User: The target is a nucleotidyltransferase domain-containing protein from Alphaproteobacteria.

Target sequence: MRRHDAIAALKGQSDAMRALGATGLYLFGSTVRDGASGSSDLDVFVDYDVHSSFSLIELVEIKQLLELRLGVQVDLTTRDSLDPLLRDRIEAWAERIF

Starting Fv, with each chain numbered sequentially: VH: EVQLVESGGGLVQPGGSLRLSCAASGYTISNSSINWVRQAPGKGLEWVGRINLLIGLTQYSGKFKGRFTISADTSKNTAYLQMNSLRAEDTAVYYCARKLLGYNNYFDVWGQGTLVTVSS VL: DIQMTQSPSSLSASVGDRVTITCRSSQSLSGYNDIYFLEWYQQKPGKAPKLLIYKASFLHSGVPSRFSGSGSGTDFTLTISSLQPEDFATYYCFQNYDLPVTFGQGTKVEIK

Modelled complex:
């Protein structure tokens, strides 16, 4: 999936993701290039309301929702679960979806 | 008043199929999850699975995957549990329970249960 | 799967006694925001379960104040400060943190 197509598709899921407890969604990592693969992972991380009941269940549901709606595998995590060694780099280059 | 009412339980032979209904009243199910929980005679509670009606997705305990299917008909405000390839160990009271989506995500409304007996 | 282990399996107590039931999970139930996804349910014979406590320590509306919940991480406690005759029931802890969601095996409370 091309980066622009991924951004548009992810933006299309904003209302459903907010209903599942996400307060922000960010795209990071590489996207499919010409001739690479027919499918590829999307790397996303979410923010959530610290006063909410956000658990691993909501994370699973968001992953399942995005995989169903976008037709690709999605690697989903939270901002605070990003690899500490890479976190600053990921946050600096991530594309904010909402 | 919000209510859930299960129906469709009964006696069935091993290998048979049965469809349970969970009819909701007093609210519209489309913004909630409907969960199925069972209890074998004299035993504890066991989660079977759920349908999240906001996103249209189901999840199951791995014990039931492939044999049980959860669905809903929002025009009838009703969720369903289709049970196939039934075994004696599936004998239980089956409850449906509502879980509202949002910040207080617990089972706040339960049905009365419906008994499924699987015996030769 | 997260295993939920209750102790004791049953107990007998007199009206007015303080009763304590424990629940241990095989994994931490602390969410991303320090919320503990642990609930307590009461079930009387022939009836559906009834919510008592959610998020480990919050009392559900209409539940008598003699019920309280405490604990963190993997270790949780339900306390009935002064046991009443209507508290004869089986009590279940329940984790609502990760799929599949799971119940403890139950603790039966009998009045002497």
């Amino acid at each position: 999936m091309r980066r622009h197509d991924a951004i548009a598709a992810l933006k299309g899921q904003s209302d459903a993701m907010r209903a599942l407890g996400a307060t922000g969604l960010y795209l990071f990592g590489s996207t499919v290039r010409d001739g690479a693969s027919g499918s590829s992972d999307l790397d996303v991380f979410v923010d959530y309301d610290v006063h909410s009941s956000f658990s691993l269940i909501e994370l699973v549901e968001i992953k399942q929702l995005l995989e169903l709606r976008l037709g690709v595998q999605v690697d989903l995590t939270t901002r605070d679960s990003l690899d500490p060694l890479l976190r600053d780099r990921i946050e600096a280059w991530a594309e904010r979806i909402f | 008043e919000v209510q859930l009412v299960e129906s469709g339980g009964g006696l069935v032979q091993p290998g048979g199929s049965l469809r349970l209904s969970c009819a909701a009243s007093g609210y519209t199910i489309s913004n909630s999850s409907i969960n199925w929980v069972r209890q074998a005679p004299g035993k504890g509670l066991e989660w079977v699975g759920r349908i999240n009606l906001l996103i249209g997705l189901t999840q199951y305990s791995g014990k039931f995957k492939g044999r049980f299917t959860i669905s809903a008909d929002t025009s009838k405000n009703t969720a369903y549990l289709q049970m196939n390839s039934l075994r004696a160990e599936d004998t239980a009271v089956y409850y449906c329970a509502r879980k509202l989506l949002g910040y207080n995500n617990y089972f706040d409304v339960w049905g009365q249960g419906t008994l499924v007996t699987v015996s030769s | 799967d997260i295993q939920m282990t209750q102790s004791p399996s049953s107990l007998s107590a007199s009206v007015g006694d303080r009763v304590t039931i424990t629940c241990r999970s095989s994994q931490s139930l602390s969410g991303y925001n320090d919320i503990y996804f642990l609930e307590w349910y009461q079930q009387k014979p022939g009836k559906a379960p009834k919510l008592l406590i959610y998020k480990a320590s919050f009392l559900h509306s209409g539940v008598p104040s003699r019920f309280s919940g405490s604990g963190s991480g993997t270790d949780f406690t339900l306390t009935i400060s002064s046991l009443q005759p209507e508290d004869f029931a089986t009590y279940y802890c329940f984790q609502n943190y990760d799929l599949p969601v799971t119940f403890g095996q139950g603790t039966k409370v009998e009045i002497k």

Reply: All structures and effects discussed here come from computation, not from experiment.

User: The first candidate is VL Y32F, in CDR-L1. The tyrosine packs against target Y48, F54, L56, L59 and T78 and has a backbone hydrogen bond with Y48. What happens?

Reply: The mutation is predicted to be neutral. Phenylalanine touches target Y48, F54 and S55 without that bond, so the hydroxyl seems dispensable. The starting design remains the running best.

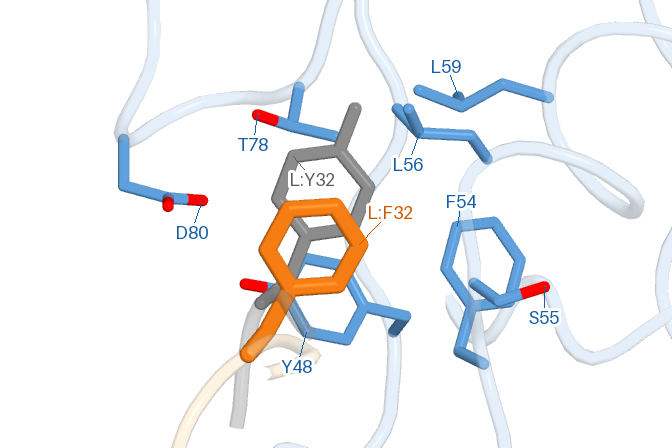
VL Y32F near target Y48, F54 and L56, with the old side chain gray, the new one orange and target residues blue. Here and below, any dashes link polar atoms that lie close in one sampled model; some don't hold up in repeat predictions, and the text doesn't count them.

User: What about VL D98E in CDR-L3, where aspartate rests against target L56?

Reply: Predicted binding stays about the same. Glutamate keeps the charge and the L56 contact. Elsewhere, VH N105 gains a hydrogen bond to target E58, while VL Y97 stops packing against target S55.

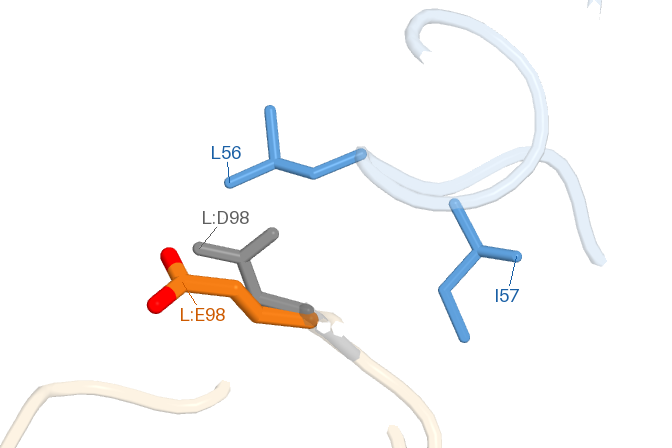
VL D98E beside target L56 and I57.

User: VH L54, in CDR-H2, touches target A19. How does L54M fare?

Reply: It is predicted to be neutral. Methionine meets the same helical alanine, and either hydrophobic side chain probably covers so small a partner adequately.

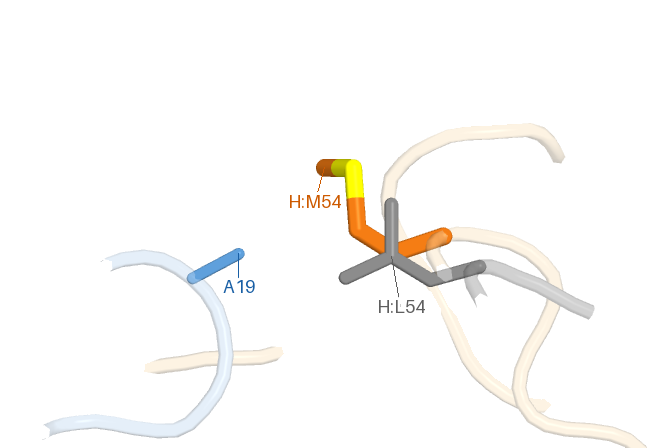
VH L54M beside target A19.

User: VL L99, in CDR-L3, packs against target I57. And L99A?

Reply: This candidate is expected to be a weaker binder. Alanine hardly reaches I57, and VH Q59 loses its hydrogen bond to target Q64. A new salt bridge from VH K99 to target E58 apparently cannot make up for these losses.

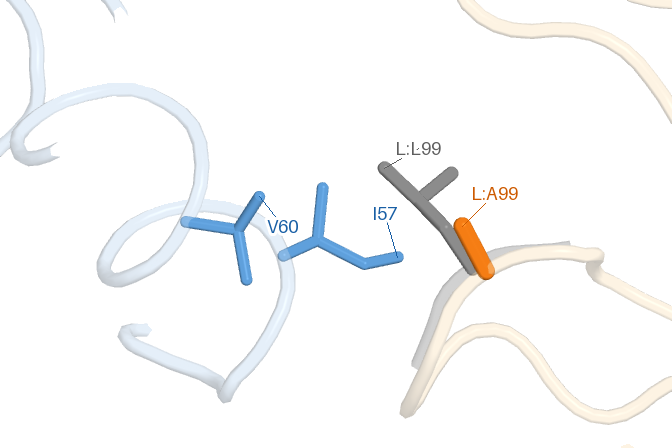
VL L99A near target I57 and V60.

User: Next is VL F37H in CDR-L1. Phenylalanine lies against target S53, F54 and S55.

Reply: It is predicted to be beneficial and becomes the running best. Histidine still packs against both serines, though not F54. A smaller, polar ring may better suit this serine-rich loop.

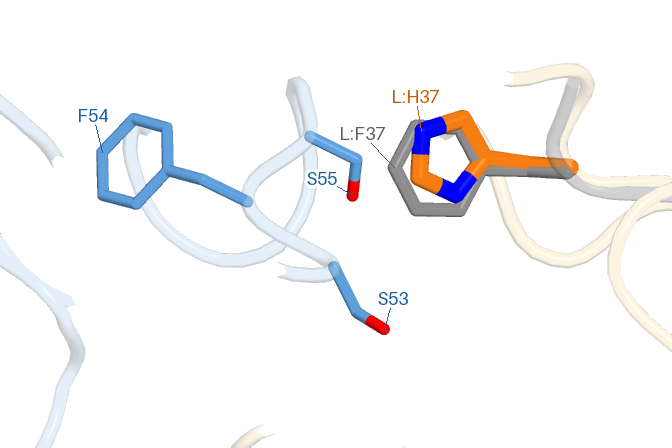
VL F37H beside target S53, F54 and S55.

User: What if that histidine, touching target S53 and S55, is replaced through VL H37M?

Reply: The mutation is predicted to destabilize the complex. Methionine retains only S53, and VH N52 stops packing against target E61. A flexible, nonpolar chain probably fits the loop less well, so histidine stays.

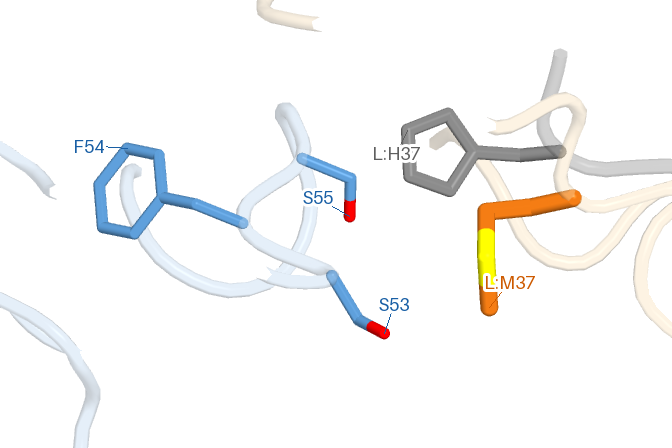
VL H37M beside target S53, F54 and S55.

User: VH Y103, in CDR-H3, packs against target S52 and has a backbone hydrogen bond with S53. What does Y103P do?

Reply: The predicted effect is neutral. Proline gives up the S52 packing but bonds with S53 through its backbone, suggesting that the ring contributes little at this stage.

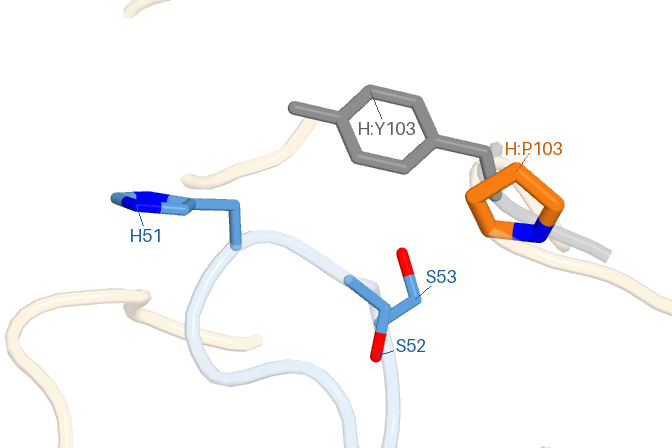
VH Y103P near target H51, S52 and S53.

User: How about VL D98G, removing the side chain that touches target L56?

Reply: Little change in binding is expected. Glycine only grazes target L56 and I57. VL V101 picks up I57, while VL N33 loses its hydrogen bond to the target V50 backbone. The aspartate seems to add little.

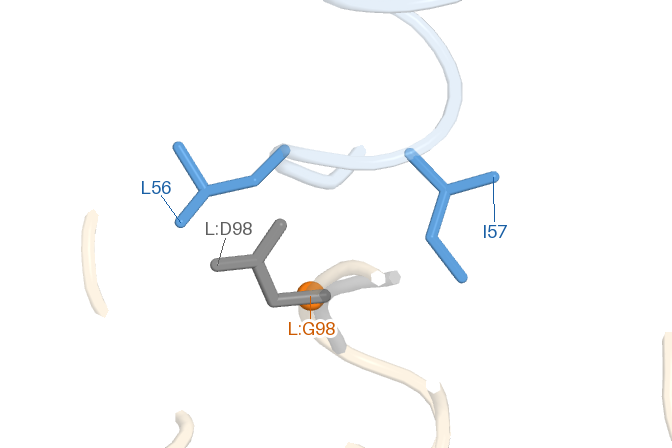
VL D98G beside target L56 and I57.

User: Back at the leucine touching target A19, what of VH L54Y?

Reply: This mutation is predicted to be neutral. Tyrosine reaches target A16 as well as A19, but the extra contact brings no evident advantage, and leucine stays.

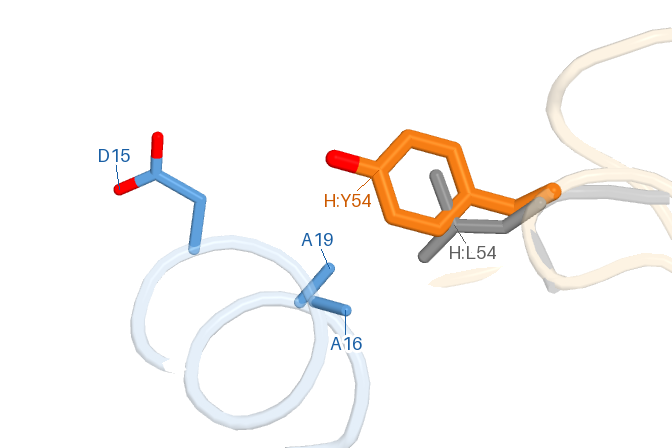
VH L54Y near target D15, A16 and A19.

User: VL D98K reverses the charge of the residue against target L56. What is the outcome?

Reply: It is expected to be a much stronger binder and becomes the running best. Lysine still packs against L56 and forms no salt bridge. Elsewhere, VH Y103 and N105 gain backbone hydrogen bonds with target S53, and VL K55 bonds to the target H51 backbone. VL Y32 leaves target Y48 and T78, and VL L99 leaves V60.

Since glycine was neutral, removing the acid seems insufficient. Positive charge or the long side chain may favor a better seating on the target loop, but the local contact doesn't explain the gain.

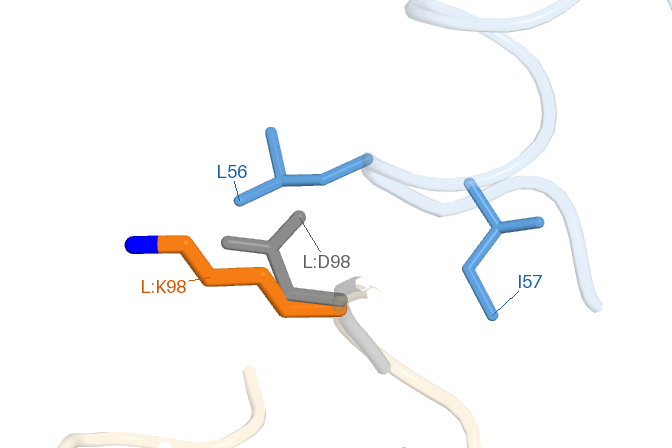
VL D98K beside target L56 and I57.

User: What about VH Y103P on this background? The tyrosine now touches target D49, H51 and S52, alongside its backbone bonds with S53.

Reply: Here it is predicted to be deleterious. Proline keeps S52 and the S53 bonds but loses D49 and H51, and VH N105 loses its backbone bond to S53. The ring now has more partners, which probably explains why a once neutral mutation carries a cost.

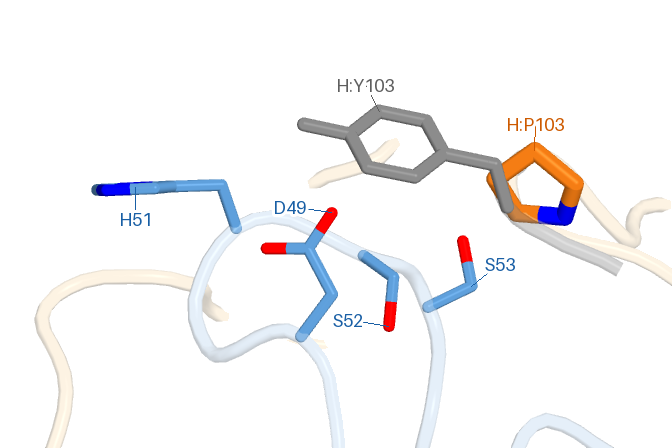
VH Y103P near target D49, H51, S52 and S53.

User: VL G31, in CDR-L1, has no consistent target contact. How does G31L do?

Reply: It is predicted to stabilize the complex and joins the running best. Leucine packs against target Y48, F54, S55 and L56, likely covering a largely hydrophobic patch that glycine cannot reach. VL N33 trades its packing against target V50 for a hydrogen bond to Y48.

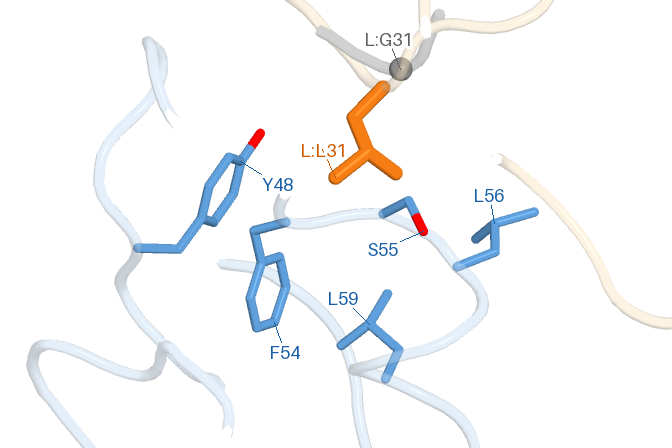
VL G31L near target Y48, F54, S55 and L56.

User: VL Y32 now lies against target D80 and S81. And Y32Q?

Reply: The prediction is neutral. Glutamine keeps only D80, and VL N33 loses its bond to target Y48. With VL L31 covering the hydrophobic patch, an aromatic ring here appears unnecessary, though tyrosine is retained.

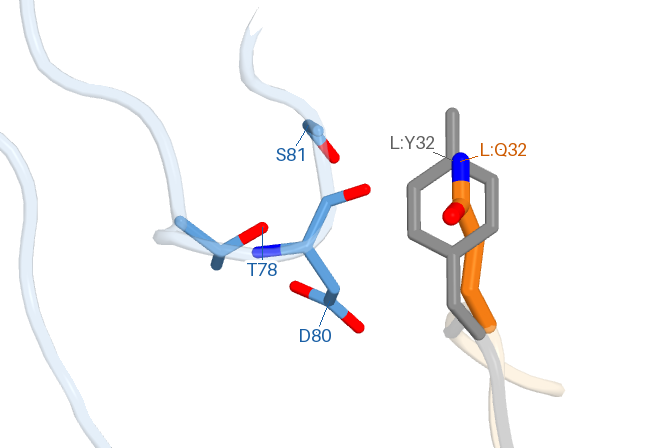
VL Y32Q near target T78, D80 and S81.

User: Consider VH Y103S, where tyrosine still touches target D49, H51 and S52 and bonds with S53.

Reply: A weaker binder is expected. Like proline, serine preserves S52 and the backbone bonds but misses D49 and H51. VL K55 also loses contact with target S52. A hydroxyl alone apparently cannot replace the ring's reach.

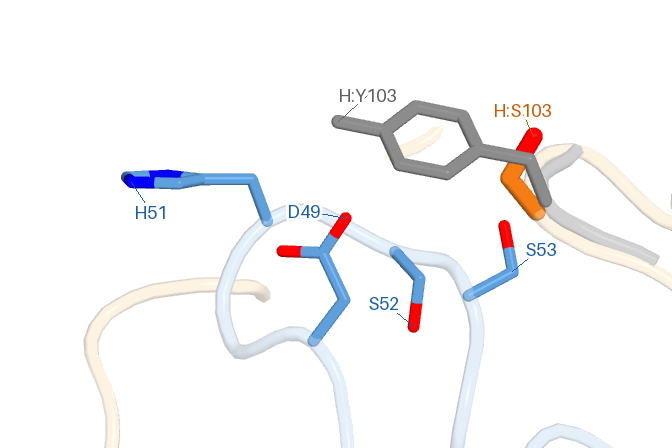
VH Y103S near target D49, H51, S52 and S53.

User: VL Y97, in CDR-L3, packs against target S55 and L56, and its backbone bonds with S55, L56 and I57. What about Y97R?

Reply: The mutation is predicted to be deleterious. Arginine retains those bonds and the L56 contact but not the S55 packing. VL N96 gains a backbone bond with target S55, while VL N33 loses its bond to Y48. The flat ring probably matters, and positive charge does not seem to help everywhere in this loop.

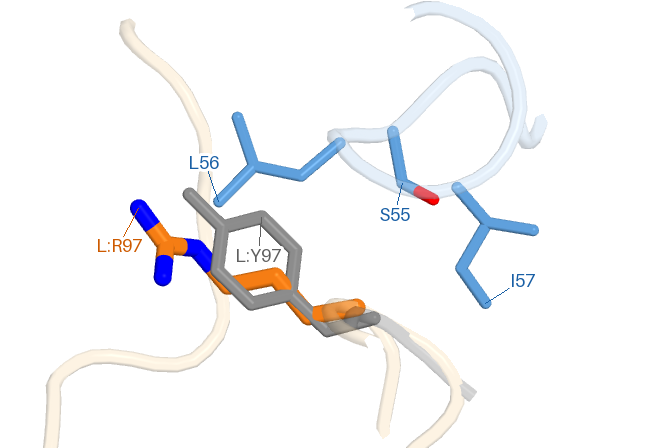
VL Y97R beside target S55, L56 and I57.

User: What does VH L54W do in place of the leucine on target A19?

Reply: It is predicted to destabilize the complex. Tryptophan still touches only A19. VH L57 gains contact with target L65, but hydrogen bonds from VH N105 to target S53 and from VL N33 to target Y48 disappear. The bulky ring may shift the Fv, although methionine and tyrosine were tolerated on earlier backgrounds.

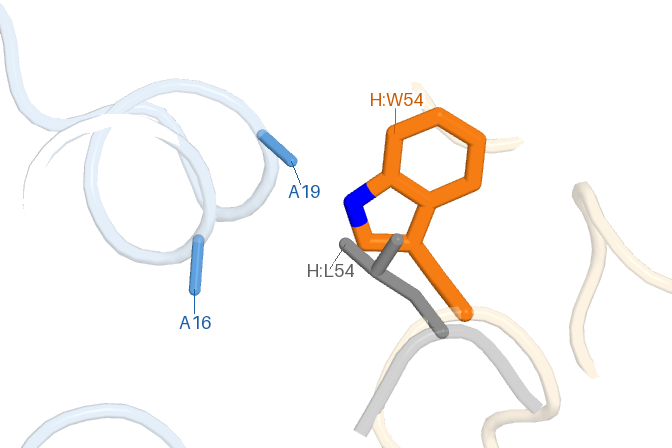
VH L54W near target A16 and A19.

User: VH N105, in CDR-H3, packs against target S53, bonds with it through the backbone and hydrogen-bonds to target E58. How does N105Y fare?

Reply: This candidate is expected to bind more weakly. Tyrosine packs against S53 and bonds to its backbone but loses E58. VH Y103 also comes away from target D49, H51 and S52, suggesting that the larger residue displaces its neighbor.

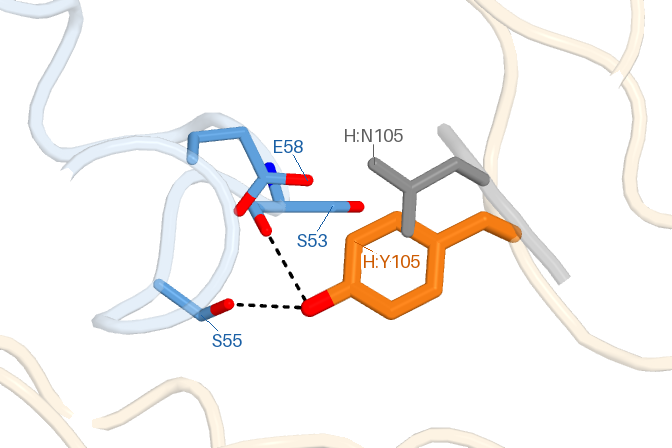
VH N105Y near target S53, S55 and E58.

User: Which design is best overall?

Reply: The one carrying VL G31L+F37H+D98K, which has a confidently modelled interface and is expected to be a much stronger binder than the start.

Its sequence is: VH: EVQLVESGGGLVQPGGSLRLSCAASGYTISNSSINWVRQAPGKGLEWVGRINLLIGLTQYSGKFKGRFTISADTSKNTAYLQMNSLRAEDTAVYYCARKLLGYNNYFDVWGQGTLVTVSS VL: DIQMTQSPSSLSASVGDRVTITCRSSQSLSLYNDIYHLEWYQQKPGKAPKLLIYKASFLHSGVPSRFSGSGSGTDFTLTISSLQPEDFATYYCFQNYKLPVTFGQGTKVEIK

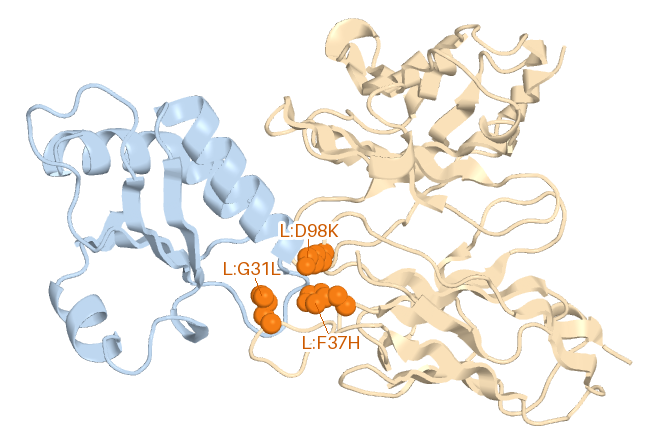
The final complex, with the target pale blue, the binder pale orange and side chains that differ from the start as orange spheres.

User: What does this target want from a binder?

Reply: The predictions favor close packing and backbone hydrogen bonds along the target stretch from Y48 to I57. That means leucine at VL 31 over target Y48, F54 and L56, histidine at VL 37 beside the serines, tyrosine at VL 97, lysine at VL 98 and leucine at VL 99 against target I57. In CDR-H3, they favor the long reach of VH Y103 and the compact, polar VH N105.

On the target's helical face, VH R50 forms a salt bridge with E61, VH N52 and Q59 hydrogen-bond to E61 and Q64, and VH I55 packs against L20 and L65. These positions were not varied, so their preferences are untested.

VL 32 and VH 54 tolerate some change. The predictions argue against shrinking VL L99 or, once VL K98 is present, VH Y103, and against methionine at VL 37, arginine at VL 97, tryptophan at VH 54 and tyrosine at VH 105.